Tuning an antibody Fv against a VOC family protein

An arginine on one of the target's helices is the most distinctive residue of this site, with several light chain residues of the starting antibody gathered around it. The target is a VOC family protein from Pseudomonadota, possibly just one domain of it. All structures and binding verdicts here came from computation, with nothing measured.

Target sequence: MSREQQRRNLPVWFEIPVSDMPRAIRFYEILFQSSLIRQNAGPMDLAVFPRRDEGGTTGCLARGEMLKPGSDGTVVYLNADPLLDQALERVRAAGGEVLVPRTELPDDIGCFALFRDCEGNRIGLHALA

Starting Fv: VH: DVQLQESGPSLVKPSQTLSLTCSVTGDSIINNEWSWIRKFPGNRLEYMGYVFSEEEIFYNPSLKSRISITRDTSKNQYYLDLNSVTTEDTATYYCANLSRAYWGQGTLVTVSA VL: DIVLTQSPATLSVTPGNSVSLSCRASQSILLYLHWYQQKSHESPRLLIKYANMLQSGIPSRFRGRGRGTRFRLSINSVETEDFGMYFCQQVLTDNYTFGGGTKLEIK

In silico complex, binder last:
Amino acid sequence: MSREQQRRNLPVWFEIPVSDMPRAIRFYEILFQSSLIRQNAGPMDLAVFPRRDEGGTTGCLARGEMLKPGSDGTVVYLNADPLLDQALERVRAAGGEVLVPRTELPDDIGCFALFRDCEGNRIGLHALA
Amino acid sequence: DVQLQESGPSLVKPSQTLSLTCSVTGDSIINNEWSWIRKFPGNRLEYMGYVFSEEEIFYNPSLKSRISITRDTSKNQYYLDLNSVTTEDTATYYCANLSRAYWGQGTLVTVSA
Amino acid sequence: DIVLTQSPATLSVTPGNSVSLSCRASQSILLYLHWYQQKSHESPRLLIKYANMLQSGIPSRFRGRGRGTRFRLSINSVETEDFGMYFCQQVLTDNYTFGGGTKLEIK
């Protein structure tokens, strides 16, 4: 994708703080059934989620001195298409905790859930089904 | 296009240190998990440990007193040192990036007097 | 320490038939299990990550299943290139322990 042709969503990047990067990578690889890409960003240790489509937003797991896993603050909702319940089963199977089960949204917006990951972060999931 | 290649001696005397180098081409070794695994006669595999960064290294507890895994990012290489070897350390040694499923060809190291 | 026990140690099969290989963990490892194939004089080849994720380039006749302490690798309609050693590996903890292996050989 050329840099001139990238669409810009309001969020352009997200970071999920982690303290045990190998463990966190394995958790999220189970959840999304895809490999994460390790990167170096100065003092930051990153594992980048592959883009789902060209021009879409992505983000990373991030380990750095000022980054602390936790359940407070902003919640990112990650794409769990095609089926939210399958993603939730993978959360449980990878050792995560479902905090809010599959909840339908009105007007064909889809469904969402919240879970606690292996690091204690509170993360959202959204799927159309 | 990522290749890993083990190099080092094929014969080591008991009580000496076994030292191997893994040379990585086609990718940087920075911020990746780089492992050593060995296969004994009889086809048993043993995970030996990894280096992730200067602050994150893991050693198999059964080897912890004898093993050192280090890296040199300027040469894009990482290393295995195994001290005080015996004939029971005779094995084929592999370097690997397990998360990306890249393995070296393996190098047979024989420990004998 | 997590111990992986593979059974049987040797499995003889006629090409075209299907087989199932067992891996048992000494404690729950959830889905954190990989399967490898190793042919004579070759490096191990990753077949399946995380109990059931078939890797790119691996034939669809390979299938992994299981959770917790009991895992199986199935090969439908074994082909002659499938003979060799098969290993499971736990990846829940940093000591990425291997099982003892199952030799798949021609009957």
């Amino acid at each position: 994708m050329s840099r001139e042709q990238q669409r810009r969503n309001l969020p352009v990047w997200f970071e999920i703080p982690v303290s045990d990067m190998p463990r966190a990578i394995r958790f999220y690889e189970i959840l999304f059934q895809s490999s994460l890409i390790r990167q170096n960003a100065g003092p930051m240790d990153l594992a980048v989620f592959p883009r789902r489509d060209e021009g879409g937003t992505t983000g990373c797991l991030a380990r750095g001195e000022m980054l602390k896993p936790g359940s407070d603050g902003t919640v990112v909702y990650l794409n769990a298409d095609p089926l939210l319940d399958q993603a939730l089963e993978r959360v449980r199977a990878a050792g995560g905790e479902v905090l809010v089960p599959r909840t339908e949204l009105p007007d064909d917006i889809g469904c969402f859930a919240l879970f606690r990951d292996c690091e204690g972060n509170r993360i959202g999931l959204h799927a159309l089904a | 296009d990522v290749q890993l290649q083990e190099s080092g001696p094929s014969l080591v005397k008991p009580s000496q240190t076994l030292s191997l180098t893994c040379s990585v081409t086609g990718d940087s070794i920075i911020n990746n998990e780089w492992s050593w695994i060995r296969k004994f006669p009889g086809n048993r595999l043993e995970y030996m440990g990894y280096v992730f960064s200067e602050e994150e290294i893991f050693y198999n507890p059964s080897l912890k007193s004898r093993i050192s895994i280090t890296r040199d990012t300027s040469k894009n290489q990482y290393y295995l040192d195994l001290n005080s070897v015996t004939t029971e350390d005779t094995a084929t040694y592999y370097c690997a990036n397990l998360s990306r499923a890249y393995w070296g060809q393996g190098t047979l190291v024989t420990v004998s007097a | 320490d997590i111990v992986l026990t593979q059974s049987p140690a040797t499995l003889s099969v006629t090409p075209g038939n299907s087989v199932s290989l067992s891996c048992r963990a000494s404690q729950s490892i959830l889905l954190y299990l990989h399967w490898y194939q190793q042919k004579s004089h070759e490096s191990p080849r990753l077949l399946i990550k995380y109990a059931n994720m078939l890797q790119s380039g691996i034939p669809s006749r390979f299938r992994g299943r299981g959770r917790g302490t009991r895992f199986r690798l199935s090969i439908n309609s074994v082909e002659t290139e499938d003979f060799g050693m098969y290993f499971c590996q736990q990846v829940l903890t940093d000591n990425y322990t291997f099982g003892g292996g199952t030799k798949l050989e021609i009957k």

Numbering runs sequentially along each chain. Antibody residues are marked heavy or light, and all others belong to the target. That arginine is Arg26. Each candidate was built on and compared with the reference, the best design up to that point.

The first candidate changed heavy Asn31 to Asp and light Tyr32 to Glu, and it was strongly disfavored by the calculation. Heavy Asn31, in CDR-H1, had hydrogen bonded with Arg38 and Asn40. Light Tyr32, in CDR-L1, had rested against Arg26, Ile30 and Ala94 and hydrogen bonded to the Ala94 backbone. The candidate could not be placed reliably, perhaps because glutamate put a charge where a ring had covered nonpolar surface.

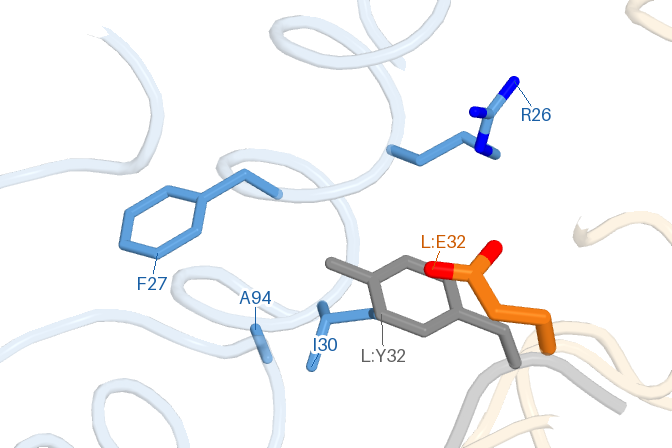
Light Tyr32 to Glu beside Arg26, Ile30 and Ala94, with the old side chain gray, the new one orange and target residues blue. The close-ups each come from a single predicted structure, whose polar contacts are dashed; some don't hold up in repeat predictions, and the text doesn't count them.

Light Tyr32 to Lys, with light Tyr96 to Phe, was far less likely to bind, by the model. No dependable pose emerged. Lysine would bring positive charge near Arg26, while phenylalanine in CDR-L3 lacks the hydroxyl that had bonded to that arginine. Either could have hurt.

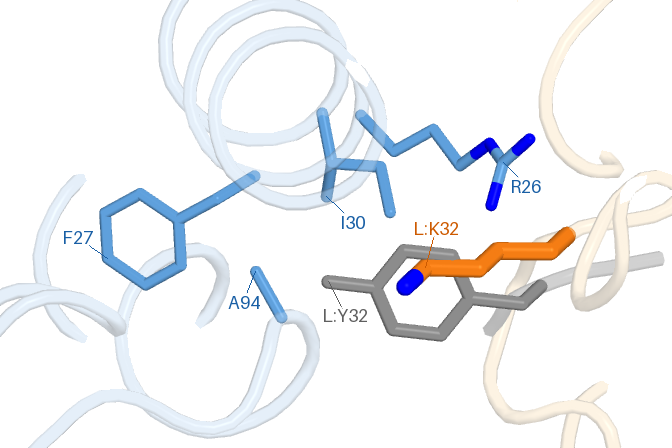
Light Tyr32 to Lys among Arg26, Phe27, Ile30 and Ala94.

Changing light Tyr50 to Met and light Met53 to Ser was expected to reduce affinity sharply. In CDR-L2, light Tyr50 had lain against Arg26, Glu29 and Ile30 and hydrogen bonded to Glu29, while light Met53 had leaned on Gln33. The new pose was uncertain, but methionine offers neither the flat ring nor the hydroxyl.

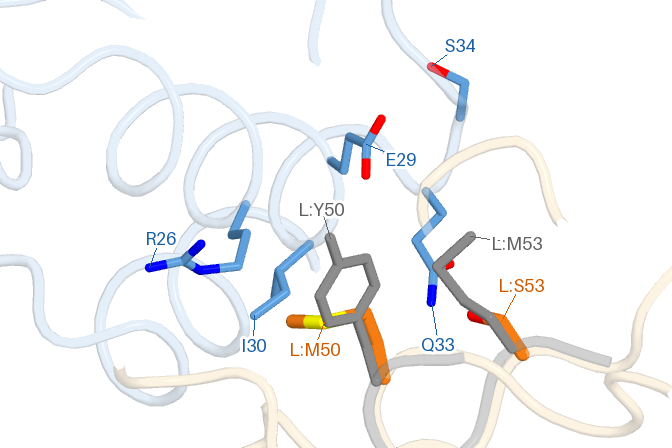
Light Tyr50 to Met and light Met53 to Ser, overlaid on the earlier pose near Arg26, Glu29, Ile30 and Gln33.

Heavy Glu56 to Arg plus light Tyr32 to Leu underperformed badly in silico. Heavy Glu56, in CDR-H2, had formed a salt bridge with Arg63, which an arginine would be expected to repel. Leucine kept light position 32 hydrophobic but gave up the ring and hydrogen bond. Without a trustworthy pose, the two effects could not be separated.

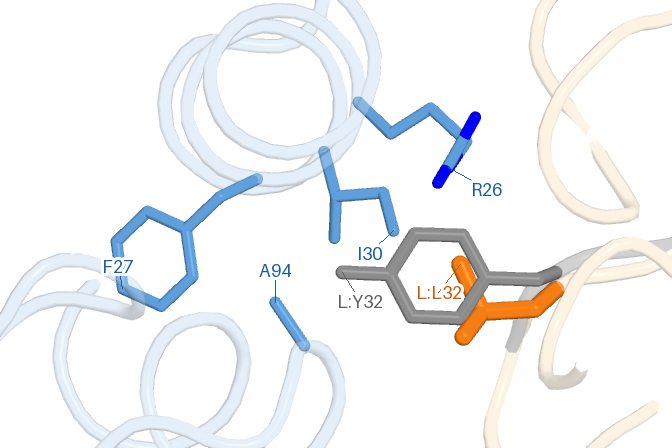
Light Tyr32 to Leu next to Arg26, Ile30 and Ala94.

Combining light Tyr32 to Lys with light Tyr50 to Met proved far inferior by the score. This removed both rings that had covered Arg26 and Ile30, which may explain why the model found no convincing placement.

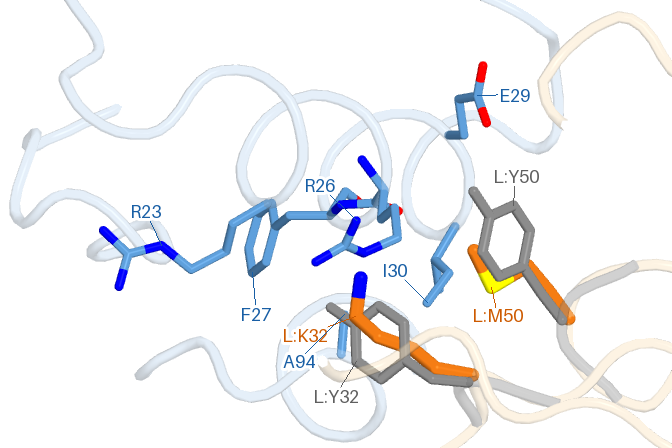
Light Tyr32 to Lys and light Tyr50 to Met, overlaid on the earlier pose near Arg26, Glu29, Ile30 and Ala94.

Heavy Phe52 to Met and light Met53 to Thr left predicted affinity about unchanged. In CDR-H2, methionine kept the phenylalanine's contact with Pro22 but lost Arg38. Threonine let go of Gln33, and light Asp94 ended up near the like-charged Asp20. The lost contacts apparently mattered little, though the reference was kept.

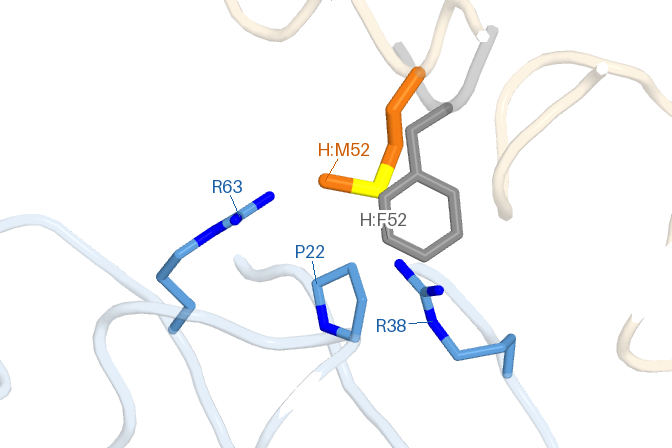
Heavy Phe52 to Met near Pro22, Arg38 and Arg63.

Heavy Asn31 to Ser with light Met53 to Asn also came out level by the score, and was not carried forward. Serine traded the hydrogen bonds with Arg38 and Asn40 for contact with Gln39, and the new asparagine only grazed Gln33. Light position 53 again looked tolerant, making light Tyr50 the likelier cause of the drop when those two were edited together.

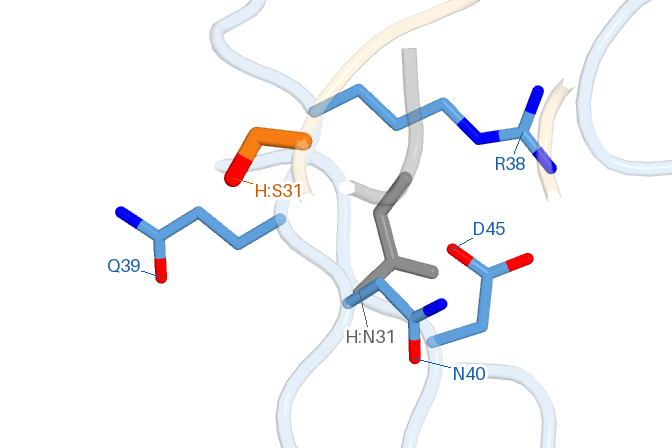
Heavy Asn31 to Ser beside Arg38, Gln39 and Asn40.

The calculation heavily disfavored light Tyr50 to Asn paired with light Val91 to Ala. Light Val91, in CDR-L3, had pressed against Arg26 and bonded to it through the backbone. Alanine could in principle keep that bond, but both edits shrank side chains around the arginine, and the pose became unreliable.

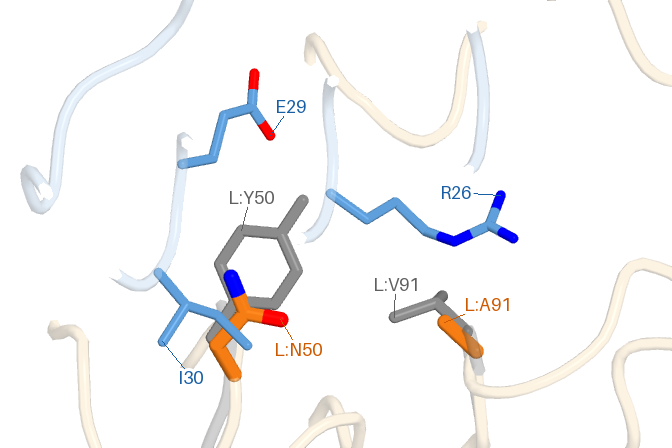
Light Tyr50 to Asn and light Val91 to Ala around Arg26, Glu29 and Ile30.

Light Tyr32 to Glu returned alongside light Asn52 to Arg, and the pair was much less likely to bind, by the model. Light Asn52 had only brushed Gln33, so losing the tyrosine seemed the more probable reason that no clear pose formed, although the added arginine could have contributed.

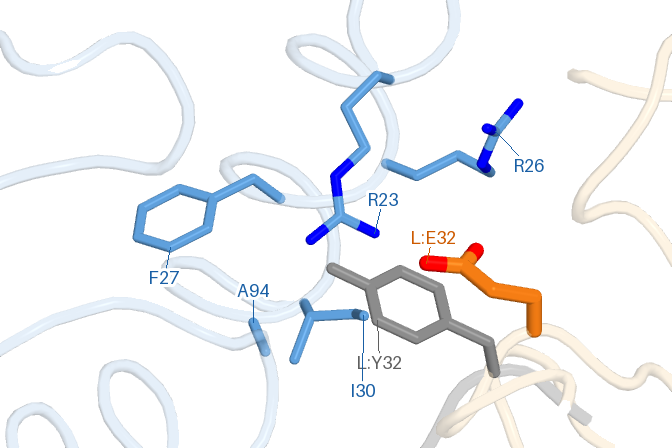
Light Tyr32 to Glu near Arg26, Ile30 and Ala94.

Heavy Ile30 to Thr with heavy Glu56 to Asp was expected to enhance affinity, and this candidate became the reference. Threonine in CDR-H1 skimmed Asn40 as isoleucine had, and aspartate kept the salt bridge to Arg63. A shorter acid may pay less to be held still, but the contacts did not explain the gain or show which edit supplied it.

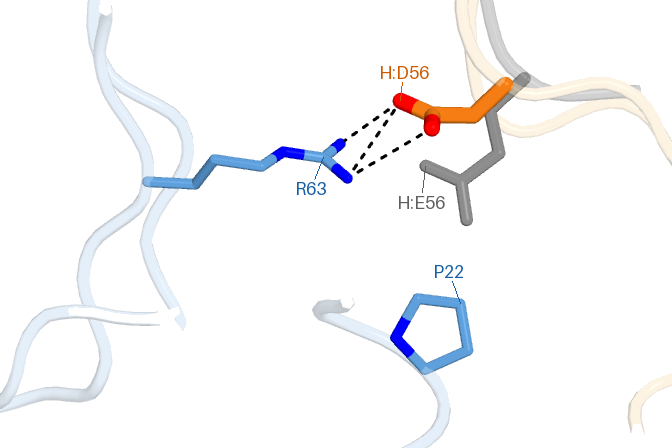
Heavy Glu56 to Asp with Pro22 and Arg63.

Heavy Tyr50 to Phe and light Tyr32 to Phe together underperformed the new reference in silico. Heavy position 50 lost its faint contact with Pro22. Light Phe32 still sat against Arg26, Ile30 and Ala94 but lacked the backbone hydrogen bond, and heavy Asp56 came near the like-charged Asp45. The drop was milder than with nonaromatic replacements of light Tyr32, suggesting that the ring maintained the fit and the hydroxyl added to it.

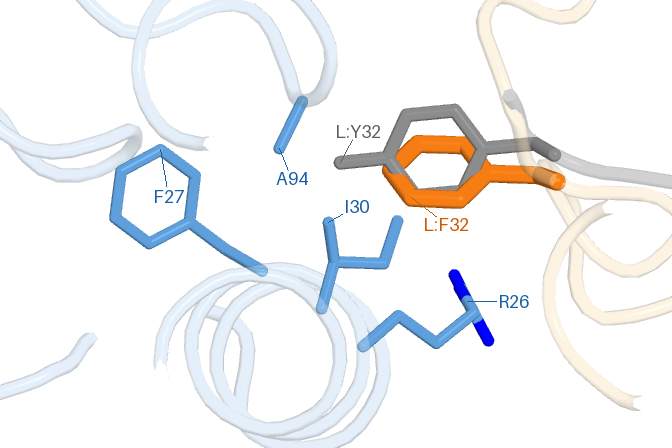
Light Tyr32 to Phe against Arg26, Ile30 and Ala94.

Heavy Asn32 to Tyr plus heavy Phe52 to Trp was inferior by the score. Where asparagine had scarcely reached Arg38, tyrosine lay against both it and Ile37. The phenylalanine had by now been touching Arg38, Asp45 and Arg63, and tryptophan exchanged Arg63 for Pro22. The contacts gave no clear cause, though two larger rings may have crowded the area around Arg38.

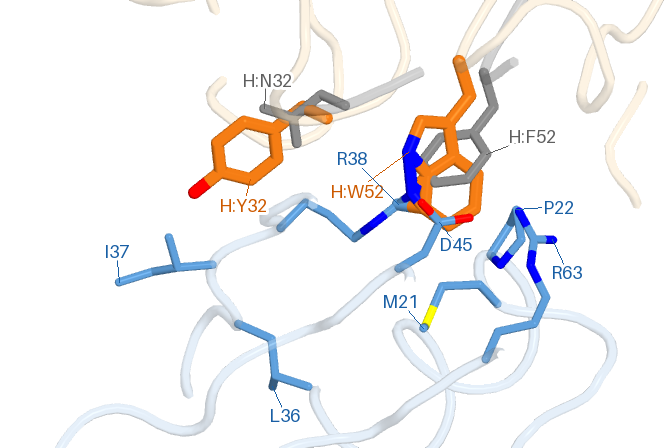
Heavy Phe52 to Trp and heavy Asn32 to Tyr near Pro22, Ile37, Arg38, Asp45 and Arg63.

Heavy Asn32 to Asp with light Leu30 to Tyr was favored by the calculation and took over as the reference. Aspartate turned a marginal contact with Arg38 into close packing and a salt bridge. In CDR-L1, tyrosine settled onto Ala93, Ala94 and Gly95, which leucine had hardly reached, and such small residues plausibly leave room for a flat ring. Heavy Asn31 gained a hydrogen bond to Asp45 and heavy Glu33 a salt bridge to Arg26, while heavy Phe52 left Arg38. Either edit, or both, could account for the gain.

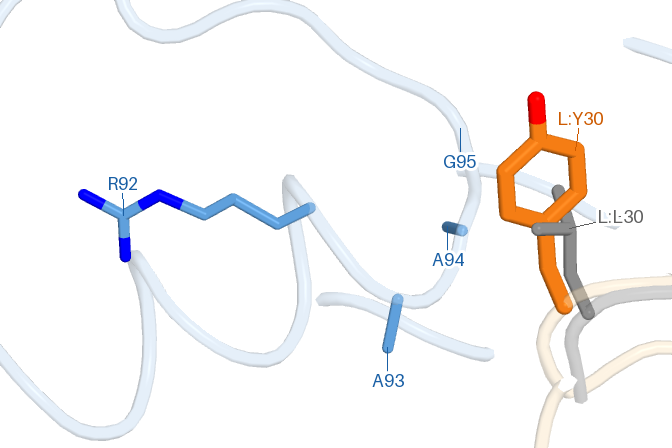
Light Leu30 to Tyr over Arg92, Ala93, Ala94 and Gly95.

Heavy Phe52 to His and heavy Ser99 to Phe were expected to reduce affinity greatly. Heavy Phe52 had been nestled against Met21, Pro22 and Arg63, whereas the more polar histidine only grazed Arg38 and Asp45. In CDR-H3, the new phenylalanine gave up serine's hydrogen bond to Arg38 and leaned on Arg26. Heavy Asn31 moved from Asp45 back to Asn40, and heavy Glu33 lost its bridge to Arg26, possibly displaced by the added bulk.

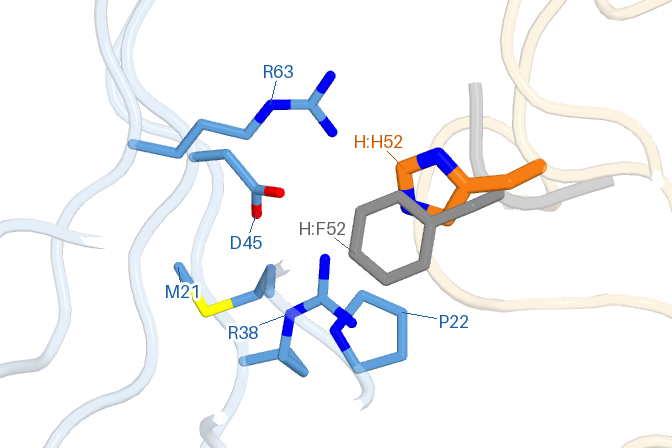
Heavy Phe52 to His among Met21, Pro22, Arg38, Asp45 and Arg63.

The best design overall carried heavy Ile30 to Thr, heavy Asn32 to Asp, heavy Glu56 to Asp and light Leu30 to Tyr. It far outperformed the start in silico, although its modelled interface was only moderately confident.

Final Fv: VH: DVQLQESGPSLVKPSQTLSLTCSVTGDSITNDEWSWIRKFPGNRLEYMGYVFSEEDIFYNPSLKSRISITRDTSKNQYYLDLNSVTTEDTATYYCANLSRAYWGQGTLVTVSA VL: DIVLTQSPATLSVTPGNSVSLSCRASQSIYLYLHWYQQKSHESPRLLIKYANMLQSGIPSRFRGRGRGTRFRLSINSVETEDFGMYFCQQVLTDNYTFGGGTKLEIK

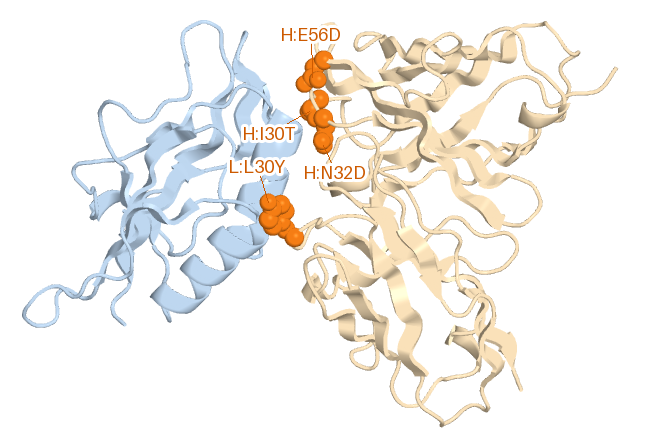
The whole final complex, with the target pale blue, the antibody pale orange and side chains that differ from the start as orange spheres.

Edits always came in pairs, so the lessons for single positions are inferences. The predictions favor keeping Arg26 enclosed by light Tyr32, Tyr50, Val91 and Tyr96, with salt bridges from light Asp94 and heavy Glu33. Light Tyr32 and Tyr50 seem especially important, since their rings cover Ile30 and their hydroxyls reach the Ala94 backbone and Glu29.

They also favor short acids at heavy 32 and 56, facing Arg38 and Arg63, and a tyrosine at light 30 over Ala93 to Gly95. Heavy 52 appears to suit a moderately sized hydrophobic side chain near Pro22, and heavy 99 a small polar one near Arg38, while heavy 31 and light 53 look more forgiving. The calculations argue against stripping rings or hydroxyls from around Arg26, placing positive charge opposite the target's arginines, and adding large rings at heavy 32, 52 or 99.